# Designing a nanobody against a DUF1844 domain-containing protein

Our target is a DUF1844 domain-containing protein from a Gammaproteobacteria bacterium: MSDEFQLSQQLFEDVKDAIQKHDSRARDDIIAAQYMAALIGLALAQQHMAPPKKRELLDQLGGFAGHVLNEVEQQQMPPPPAQDAFGVWRPGDA

Our starting binder is this nanobody: QVQLQESGGGLVQAGGSLRLSCAVSGINGSIGNVYWYRQAPGKQRELVAIILYKDLKAYADSAKGRFTISRDNTKNTVYLQMDNLKPEDTAVYYCNAPSRGRQYWGQGTQVTVSS

Structure prediction before any mutation:
Amino acid sequence: MSDEFQLSQQLFEDVKDAIQKHDSRARDDIIAAQYMAALIGLALAQQHMAPPKKRELLDQLGGFAGHVLNEVEQQQMPPPPAQDAFGVWRPGDA
Amino acid sequence: QVQLQESGGGLVQAGGSLRLSCAVSGINGSIGNVYWYRQAPGKQRELVAIILYKDLKAYADSAKGRFTISRDNTKNTVYLQMDNLKPEDTAVYYCNAPSRGRQYWGQGTQVTVSS
């Protein structure tokens, strides 16, 4: 099966909807993002690996989130990005 | 200290292939996420390919179908296989890896594709 990372606007909306069912204040996207960050911490805490490995993975995830932020911002500078421009980390050319 | 060293660049005719390597040293255990970027003269640095946890991968549109990222954790090395090269692929290629809250970059390797 494909080993390609799959990101879409629909996935983002589905995750926000699930969080909003838990706490309607997550209509604010920053509050939703706080829930997402907390869930990352929970997922890592449940892993059967040494604490330094969990912290390294947390750093990796933070770096990846920063990468996504930068890529989206870069695409928005000249034209609006296509809704599925992030399908599998498929950045438009700068 | 984390250090990255690219190698494998060179001069190749259009339609040819090259395999770039990014050797990572100074880490505890296996390498994490690795990003390949390139920068052509007069252009902004652009992402080419990413390898993530459990070898999930992503490619820029310009690379998809022609480039393949992979890794060998026993050698702490990430590879970028570049096939069907085009003159537009001419650039300095850099690997990048985050570790312990920092971003580490290699010095780059030149790829030149002649028509």

Residues are numbered sequentially along each chain, not by an antibody scheme. The structures and effects on binding are a prediction model's presumably reasonable guesses, and none is measured.

The site has a helical part, from target Lys53 to His67, and a loop carrying target Asp3, Glu4 and Phe5. At the outset, the binder's CDR1 meets target Gln60, Phe64 and His67, while CDR3 hydrogen-bonds to target Asp59 and Gln60. CDR2 pairs its backbone with the target loop and also reaches the helical part. Each step alters the working design, meaning the best one so far.

Step 1. We change binder Asn28 to Asp and Ile31 to Val, and predicted binding stays about the same. Neither CDR1 position holds a steady contact with the target before or after, so the new charge and the smaller side chain apparently have little to act on. We keep the starting design.

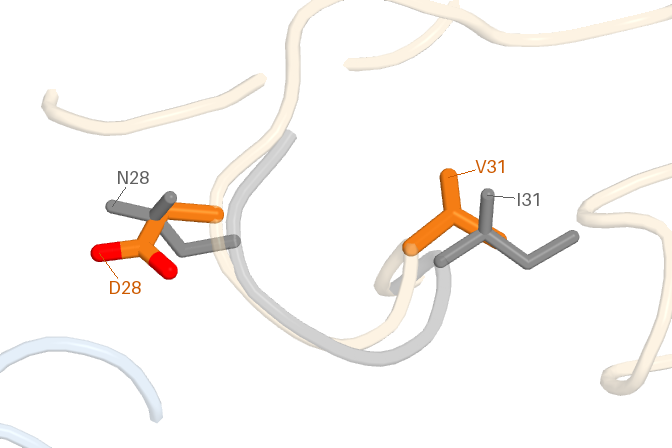
Binder Asn28 to Asp and Ile31 to Val, with old side chains gray and new ones orange; target residues, otherwise blue, are too distant to appear. Dashes in these pictures mark polar contacts in a single prediction; some don't hold up in repeat predictions, and the text doesn't count them.

Step 2. With binder Asn33 to Thr and Tyr59 to Glu, the design is predicted to bind far worse. Asn33 rests against target Gln60 and makes a backbone hydrogen bond to it, while Tyr59 just grazes target Glu4. The variant cannot be placed reliably, so repulsion between the glutamates is only a possible cause.

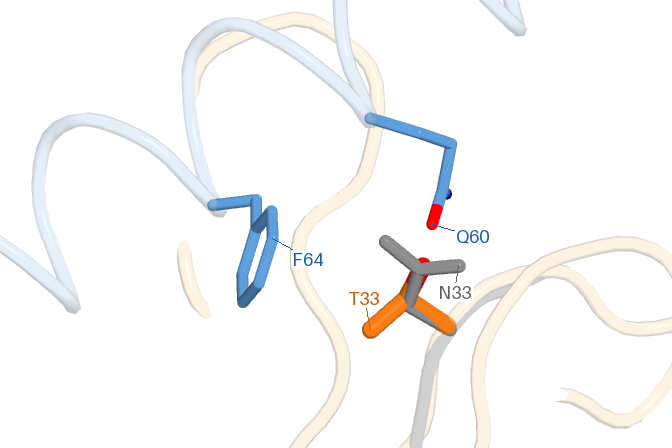
Binder Asn33 to Thr, overlaid on the earlier pose beside target Gln60 and Phe64.

Step 3. Next come binder Tyr53 to Gln, Leu56 to Gly, Lys57 to Gly and Gly101 to Val, which are expected to reduce affinity sharply. In the working design, Tyr53 lies against target Leu57, and Leu56 and Lys57 meet target Asp3, the lysine through a salt bridge. No dependable complex emerges for the variant. Adjacent glycines remove side chains and may also loosen the backbone that pairs with the target loop.

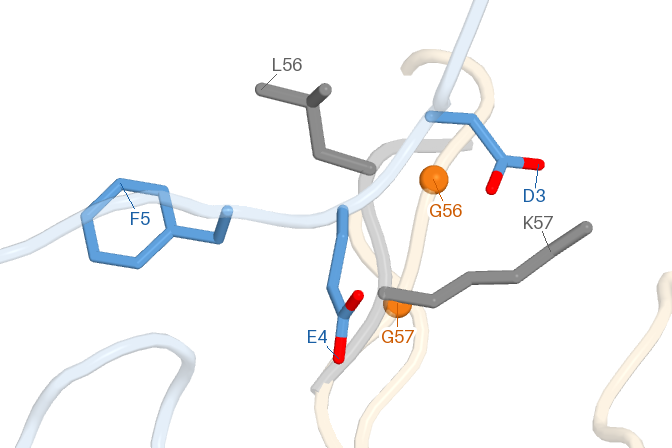
Binder Lys57 to Gly and Leu56 to Gly, overlaid on the earlier pose near target Asp3, Glu4 and Phe5.

Step 4. Binder Leu52 to Val and Arg100 to Leu give much worse predicted binding. Leu52 touches both target Phe5 and Phe64, bridging the two parts of the site, and Arg100 makes a backbone hydrogen bond to target Asp59. Valine may be too short for that bridge, although the variant's placement is uncertain and either change could be responsible.

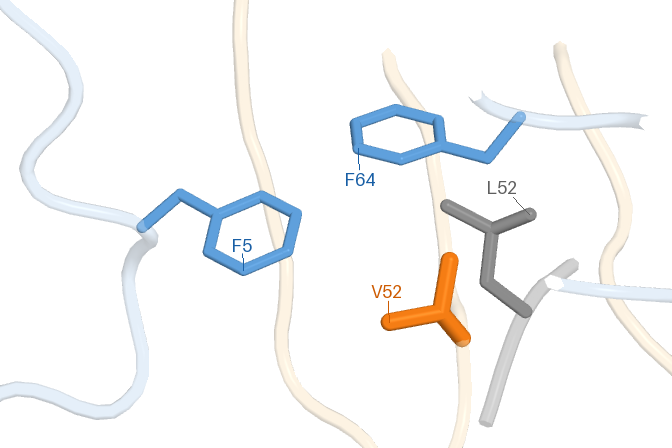
Binder Leu52 to Val, with target Phe5 and Phe64.

Step 5. We try binder Tyr35 to Leu and Asp55 to Glu, and expected affinity falls steeply. Tyr35 sits against target Phe64 and His67, whereas Asp55 only brushes target Asp3. Losing a flat ring beside these aromatic residues is a plausible cause, but we have no trustworthy structure of the variant to check.

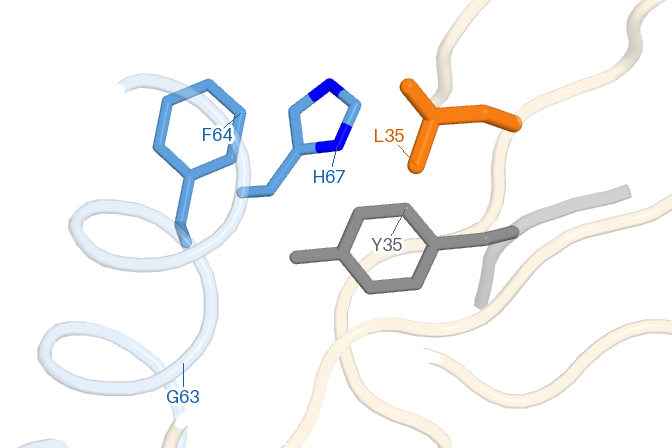
Binder Tyr35 to Leu, with target Gly63, Phe64 and His67.

Step 6. Binder Ile50 to Tyr and Lys57 to His leave predicted affinity essentially unchanged. The larger Tyr50 firms up a marginal contact with target Phe64. His57 gives up the salt bridge but keeps the backbone pairing with target Asp3 and Phe5, while binder Leu56 loses its contact with that aspartate. Gains and losses may cancel, and the starting design remains our working design.

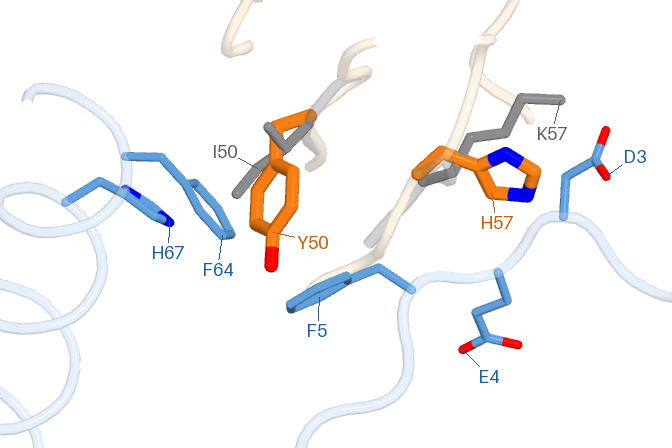
Binder Lys57 to His and Ile50 to Tyr, with target Asp3, Glu4, Phe5, Phe64 and His67.

Step 7. Now we change binder Asn33 to Met and Arg100 to Val, and the design is predicted to bind better. Met33 keeps the contacts with target Gln60 and extends to target Leu61, a suitable partner for its long nonpolar chain. Val100 retains the backbone hydrogen bond to target Asp59 and settles against target Gly62. The binder shifts, so that its Asn28 and Ser30 hydrogen-bond to target Glu56 and Lys53 respectively, while its Pro98 and Gly101 lose their hydrogen bonds. We carry both changes forward without knowing which matters more.

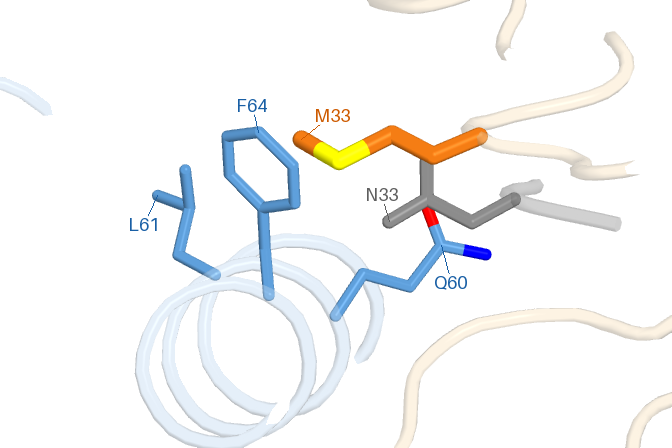
Binder Asn33 to Met, with target Gln60, Leu61 and Phe64.

Step 8. Binder Ile31 to Val and Ser99 to Gly are expected to reduce affinity. Position 31 has no steady contact either way, but Ser99 hydrogen-bonds to target Asp59, and glycine has no hydroxyl to offer. That loss may contribute, as may the loss of a hydrogen bond between binder Asn28 and target Glu56. We set the pair aside.

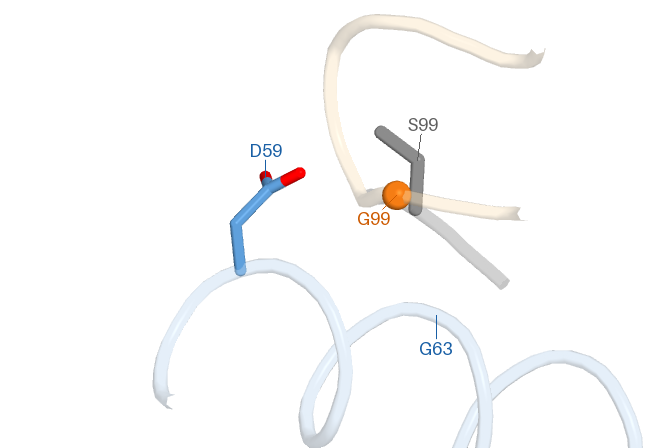
Binder Ser99 to Gly, with target Asp59 and Gly63.

Step 9. With binder Ile27 to Tyr, Leu52 to Val and Val100 to Arg, predicted binding is far worse. The variant finds no convincing position on the target. Ile27 has only a glancing contact with target Glu56, so suspicion falls more on shortening Leu52 beside the target phenylalanines and on replacing Val100 against target Gly62.

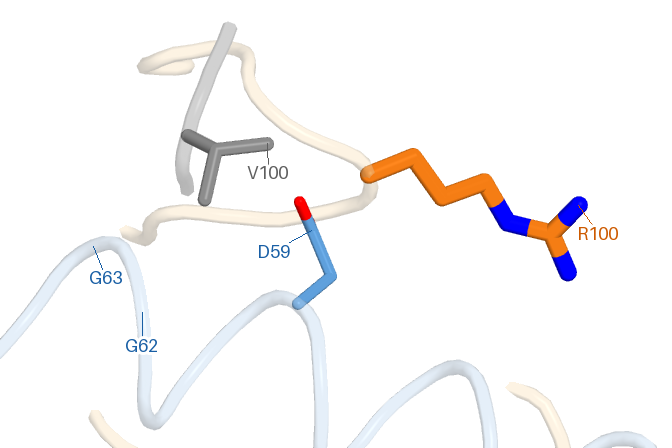
Binder Val100 to Arg, overlaid on the earlier pose near target Asp59, Gly62 and Gly63.

Step 10. We combine binder Asn28 to Asp, Ile31 to Thr, Gly32 to Ala and Ser99 to Gly, and expected affinity hardly moves. Asp28 forms a salt bridge with target Lys53, and Thr31 leans on the same lysine, while Ala32 stays peripheral. These gains may offset the lost hydrogen bond from Ser99 to target Asp59. The working design is still that of step 7.

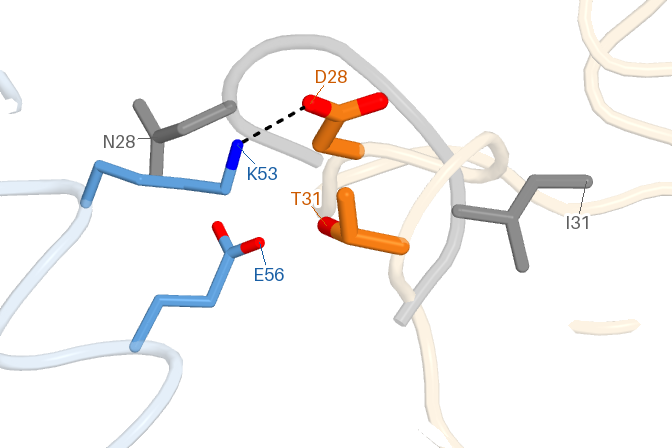
Binder Asn28 to Asp and Ile31 to Thr, with target Lys53 and Glu56.

Step 11. Binder Ser30 to Ile, Tyr35 to Lys, Leu56 to Pro and Ser99 to Gln are expected to reduce affinity greatly. The original serines make hydrogen bonds with target Lys53 and Asp59, and Leu56 touches target Asp3. Proline could distort the neighboring backbone pairing, but without a reliable complex we cannot single out a cause.

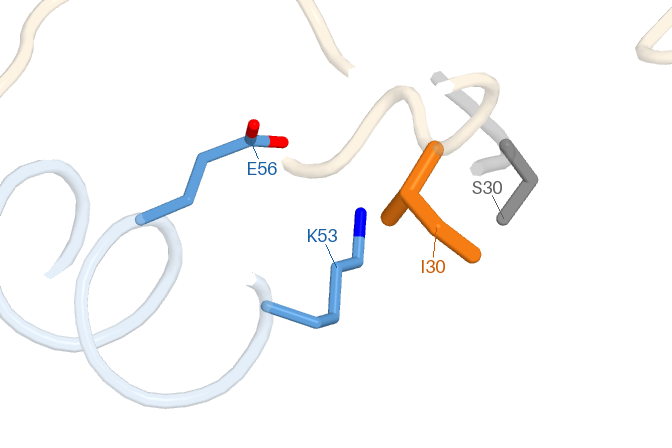
Binder Ser30 to Ile, overlaid on the earlier pose beside target Lys53 and Glu56.

Step 12. Here we change binder Ser30 to Glu, Ile31 to Val, Pro98 to Lys and Ser99 to Gly, and the result is predicted to bind better. Glu30 keeps the backbone hydrogen bond to target Lys53 and brings a complementary charge. Where Pro98 meets target Gln60 and Gly63, the longer Lys98 lies along target Gly63 and His67. Val31 and Gly99 by themselves fare worse in step 8, so the benefit appears to come from Glu30, Lys98 or both. All four enter the working design.

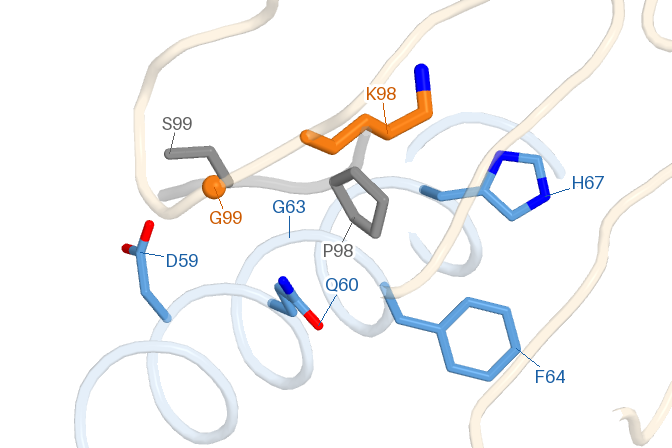
Binder Pro98 to Lys and Ser99 to Gly, with target Asp59, Gln60, Gly63 and His67.

Step 13. After binder Ile27 to Val, Asp55 to Ser, Leu56 to Asn and Ala58 to Phe, the design is predicted to bind much worse. Leu56 now covers target Phe5 as well as Asp3, a role that polar asparagine may fill poorly. Phenylalanine also adds considerable bulk where Ala58 has no steady contact. Both explanations are tentative, because the variant's binding geometry is unresolved.

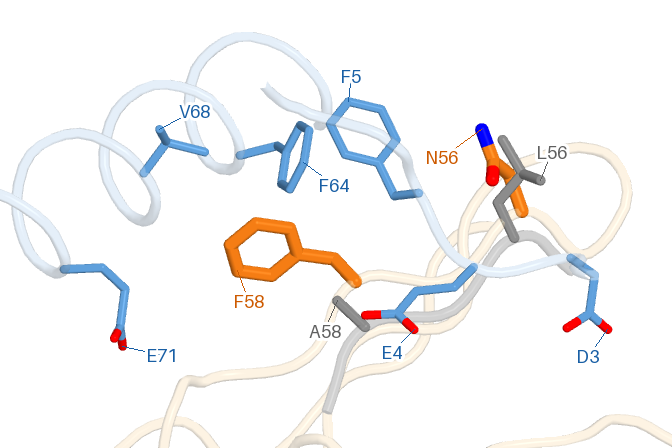
Binder Ala58 to Phe and Leu56 to Asn, with target Asp3, Phe5, Phe64 and Val68.

Step 14. Binder Gly32 to Phe and Tyr35 to Gln lower the expected affinity. Phe32 gains contacts with target Glu56, Leu57 and Gln60, but Gln35 loses the tyrosine's packing against target Phe64 and His67. The binder also moves, and its Asn28 lets go of target Lys53 and Glu56. The new contacts apparently do not repay these losses, so we keep neither change.

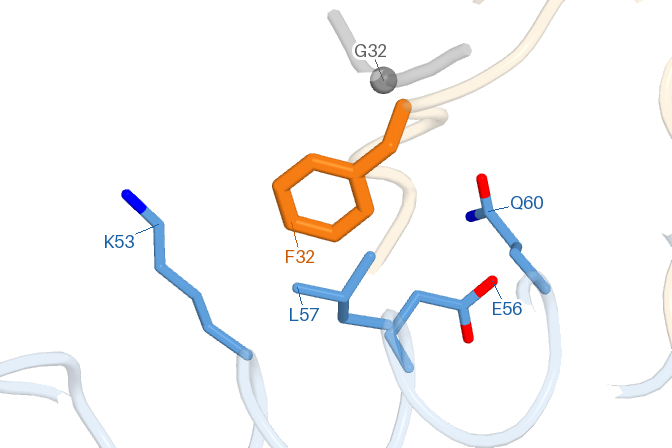
Binder Gly32 to Phe, with target Lys53, Glu56, Leu57 and Gln60.

Step 15. We pair binder Tyr35 to Asn with Lys98 to His, and predicted binding becomes far worse. Both original residues press against target His67, with Tyr35 also reaching target Phe64. Replacing them together may undermine that end of the interface, though the prediction offers no secure arrangement to inspect.

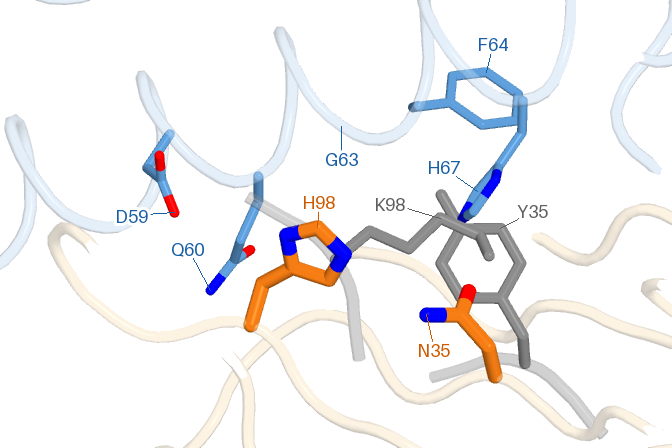
Binder Lys98 to His and Tyr35 to Asn, with target Gly63, Phe64 and His67.

Step 16. Binder Asn28 to Asp and Ala58 to Met are expected to enhance affinity. Asp28 trades some hydrogen bonding for a salt bridge with target Lys53, and in the shifted complex binder Glu30 forms one too. Met58 reaches target Phe5 and Phe64, which alanine does not, and its flexible nonpolar chain suits those rings. Asp28 also appears in the neutral steps 1 and 10, which hints at a role for Met58 without isolating it. We adopt both.

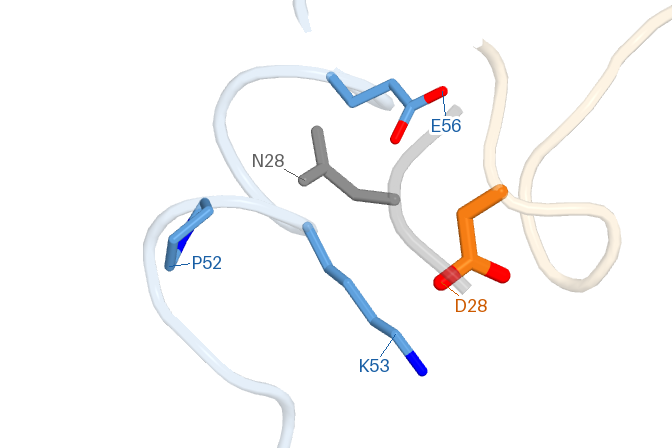
Binder Asn28 to Asp, with target Pro52, Lys53 and Glu56.

Step 17. With binder Gly26 to Lys, Ile27 to His, Met33 to Asp and Lys57 to Phe, the design is predicted to bind far worse. Lys26 pairs with target Glu56 but brings positive charge close to target Lys53, and binder Asp28 loses its salt bridge there. Asp33 no longer reaches target Leu61. Phe57 preserves the backbone pairing but cannot form the salt bridge to target Asp3. Any of these could contribute.

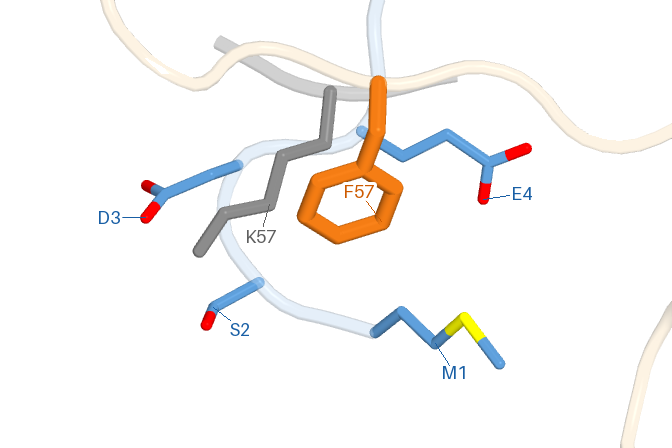
Binder Lys57 to Phe, with target Met1, Ser2, Asp3 and Glu4.

Step 18. Binder Ile27 to Arg, Asp28 to Asn, Val31 to Phe and Tyr35 to Asn bring a large drop in expected affinity. Arg27 pairs with target Glu56 while sitting near the like-charged target Lys53, and the shifted binder loses its salt bridges to that lysine. Phe31 and Asn35 only skim surfaces that their predecessors contact well. Poorer charge matching and looser packing probably both count, and we stay with the design from step 16.

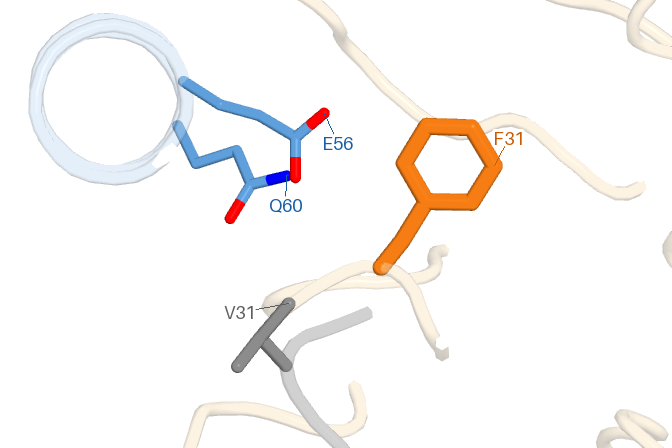
Binder Val31 to Phe, with target Glu56 and Gln60.

Step 19. We change binder Gly29 to Ser, Gly32 to Leu and Gly101 to Lys, and the design is predicted to bind better. Ser29 and Lys101 make no steady contact, and Leu32, like the glycine, only brushes target Gln60. The binder shifts, and its Asp28 loses a backbone hydrogen bond to target Glu56. The contacts do not explain this gain, although replacing glycines might stiffen the loops. We keep all three changes.

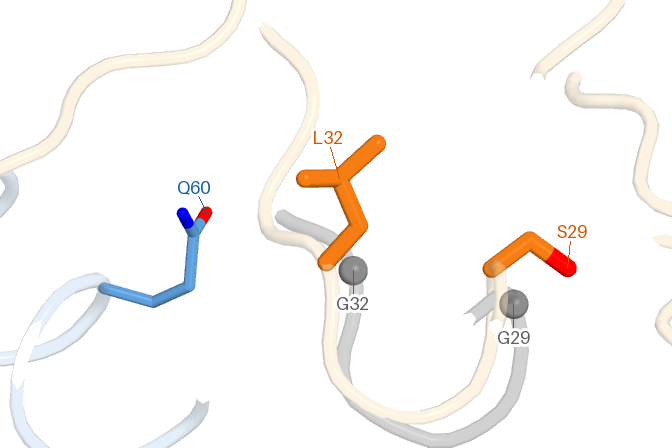
Binder Gly32 to Leu and Gly29 to Ser, with target Gln60.

The best design overall combines steps 7, 12, 16 and 19. It is predicted to bind far better than the starting nanobody, with a confidently modelled interface.

Here is its sequence: QVQLQESGGGLVQAGGSLRLSCAVSGIDSEVLMVYWYRQAPGKQRELVAIILYKDLKMYADSAKGRFTISRDNTKNTVYLQMDNLKPEDTAVYYCNAKGVKRQYWGQGTQVTVSS

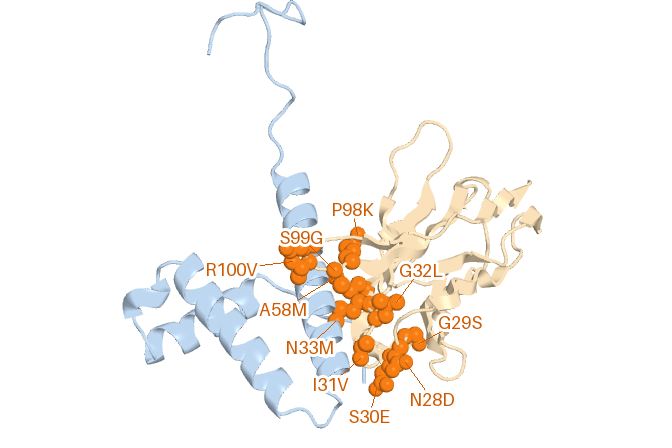
The final complex, with the target pale blue, the binder pale orange and side chains that differ from the start as orange spheres.

So what does this target want? Every step makes several changes at once, so the preferences of single positions are inferences. Around target Phe5 and Phe64, the predictions favor nonpolar side chains with enough reach: binder Leu52, Leu56 and Met58. Beside them, binder Lys57 pairs its backbone with the target loop and its charge with target Asp3, although histidine is tolerated there alongside binder Tyr50.

Along the helical part, the predictions favor acidic binder residues at 28 and 30 facing target Lys53, a long nonpolar Met33 reaching target Leu61, and a compact Val100 against target Gly62. Around target His67, they favor the ring of binder Tyr35, supported by binder Ile50 and Lys98. Replacing loop glycines may help, depending on the accompanying changes.

The predictions argue against replacing binder Tyr35 or Leu56, or shortening Leu52, since every variant that does so fares worse. They also disfavor positive charge at binder positions 26 and 27, where a salt bridge to target Glu56 comes with a like charge beside target Lys53.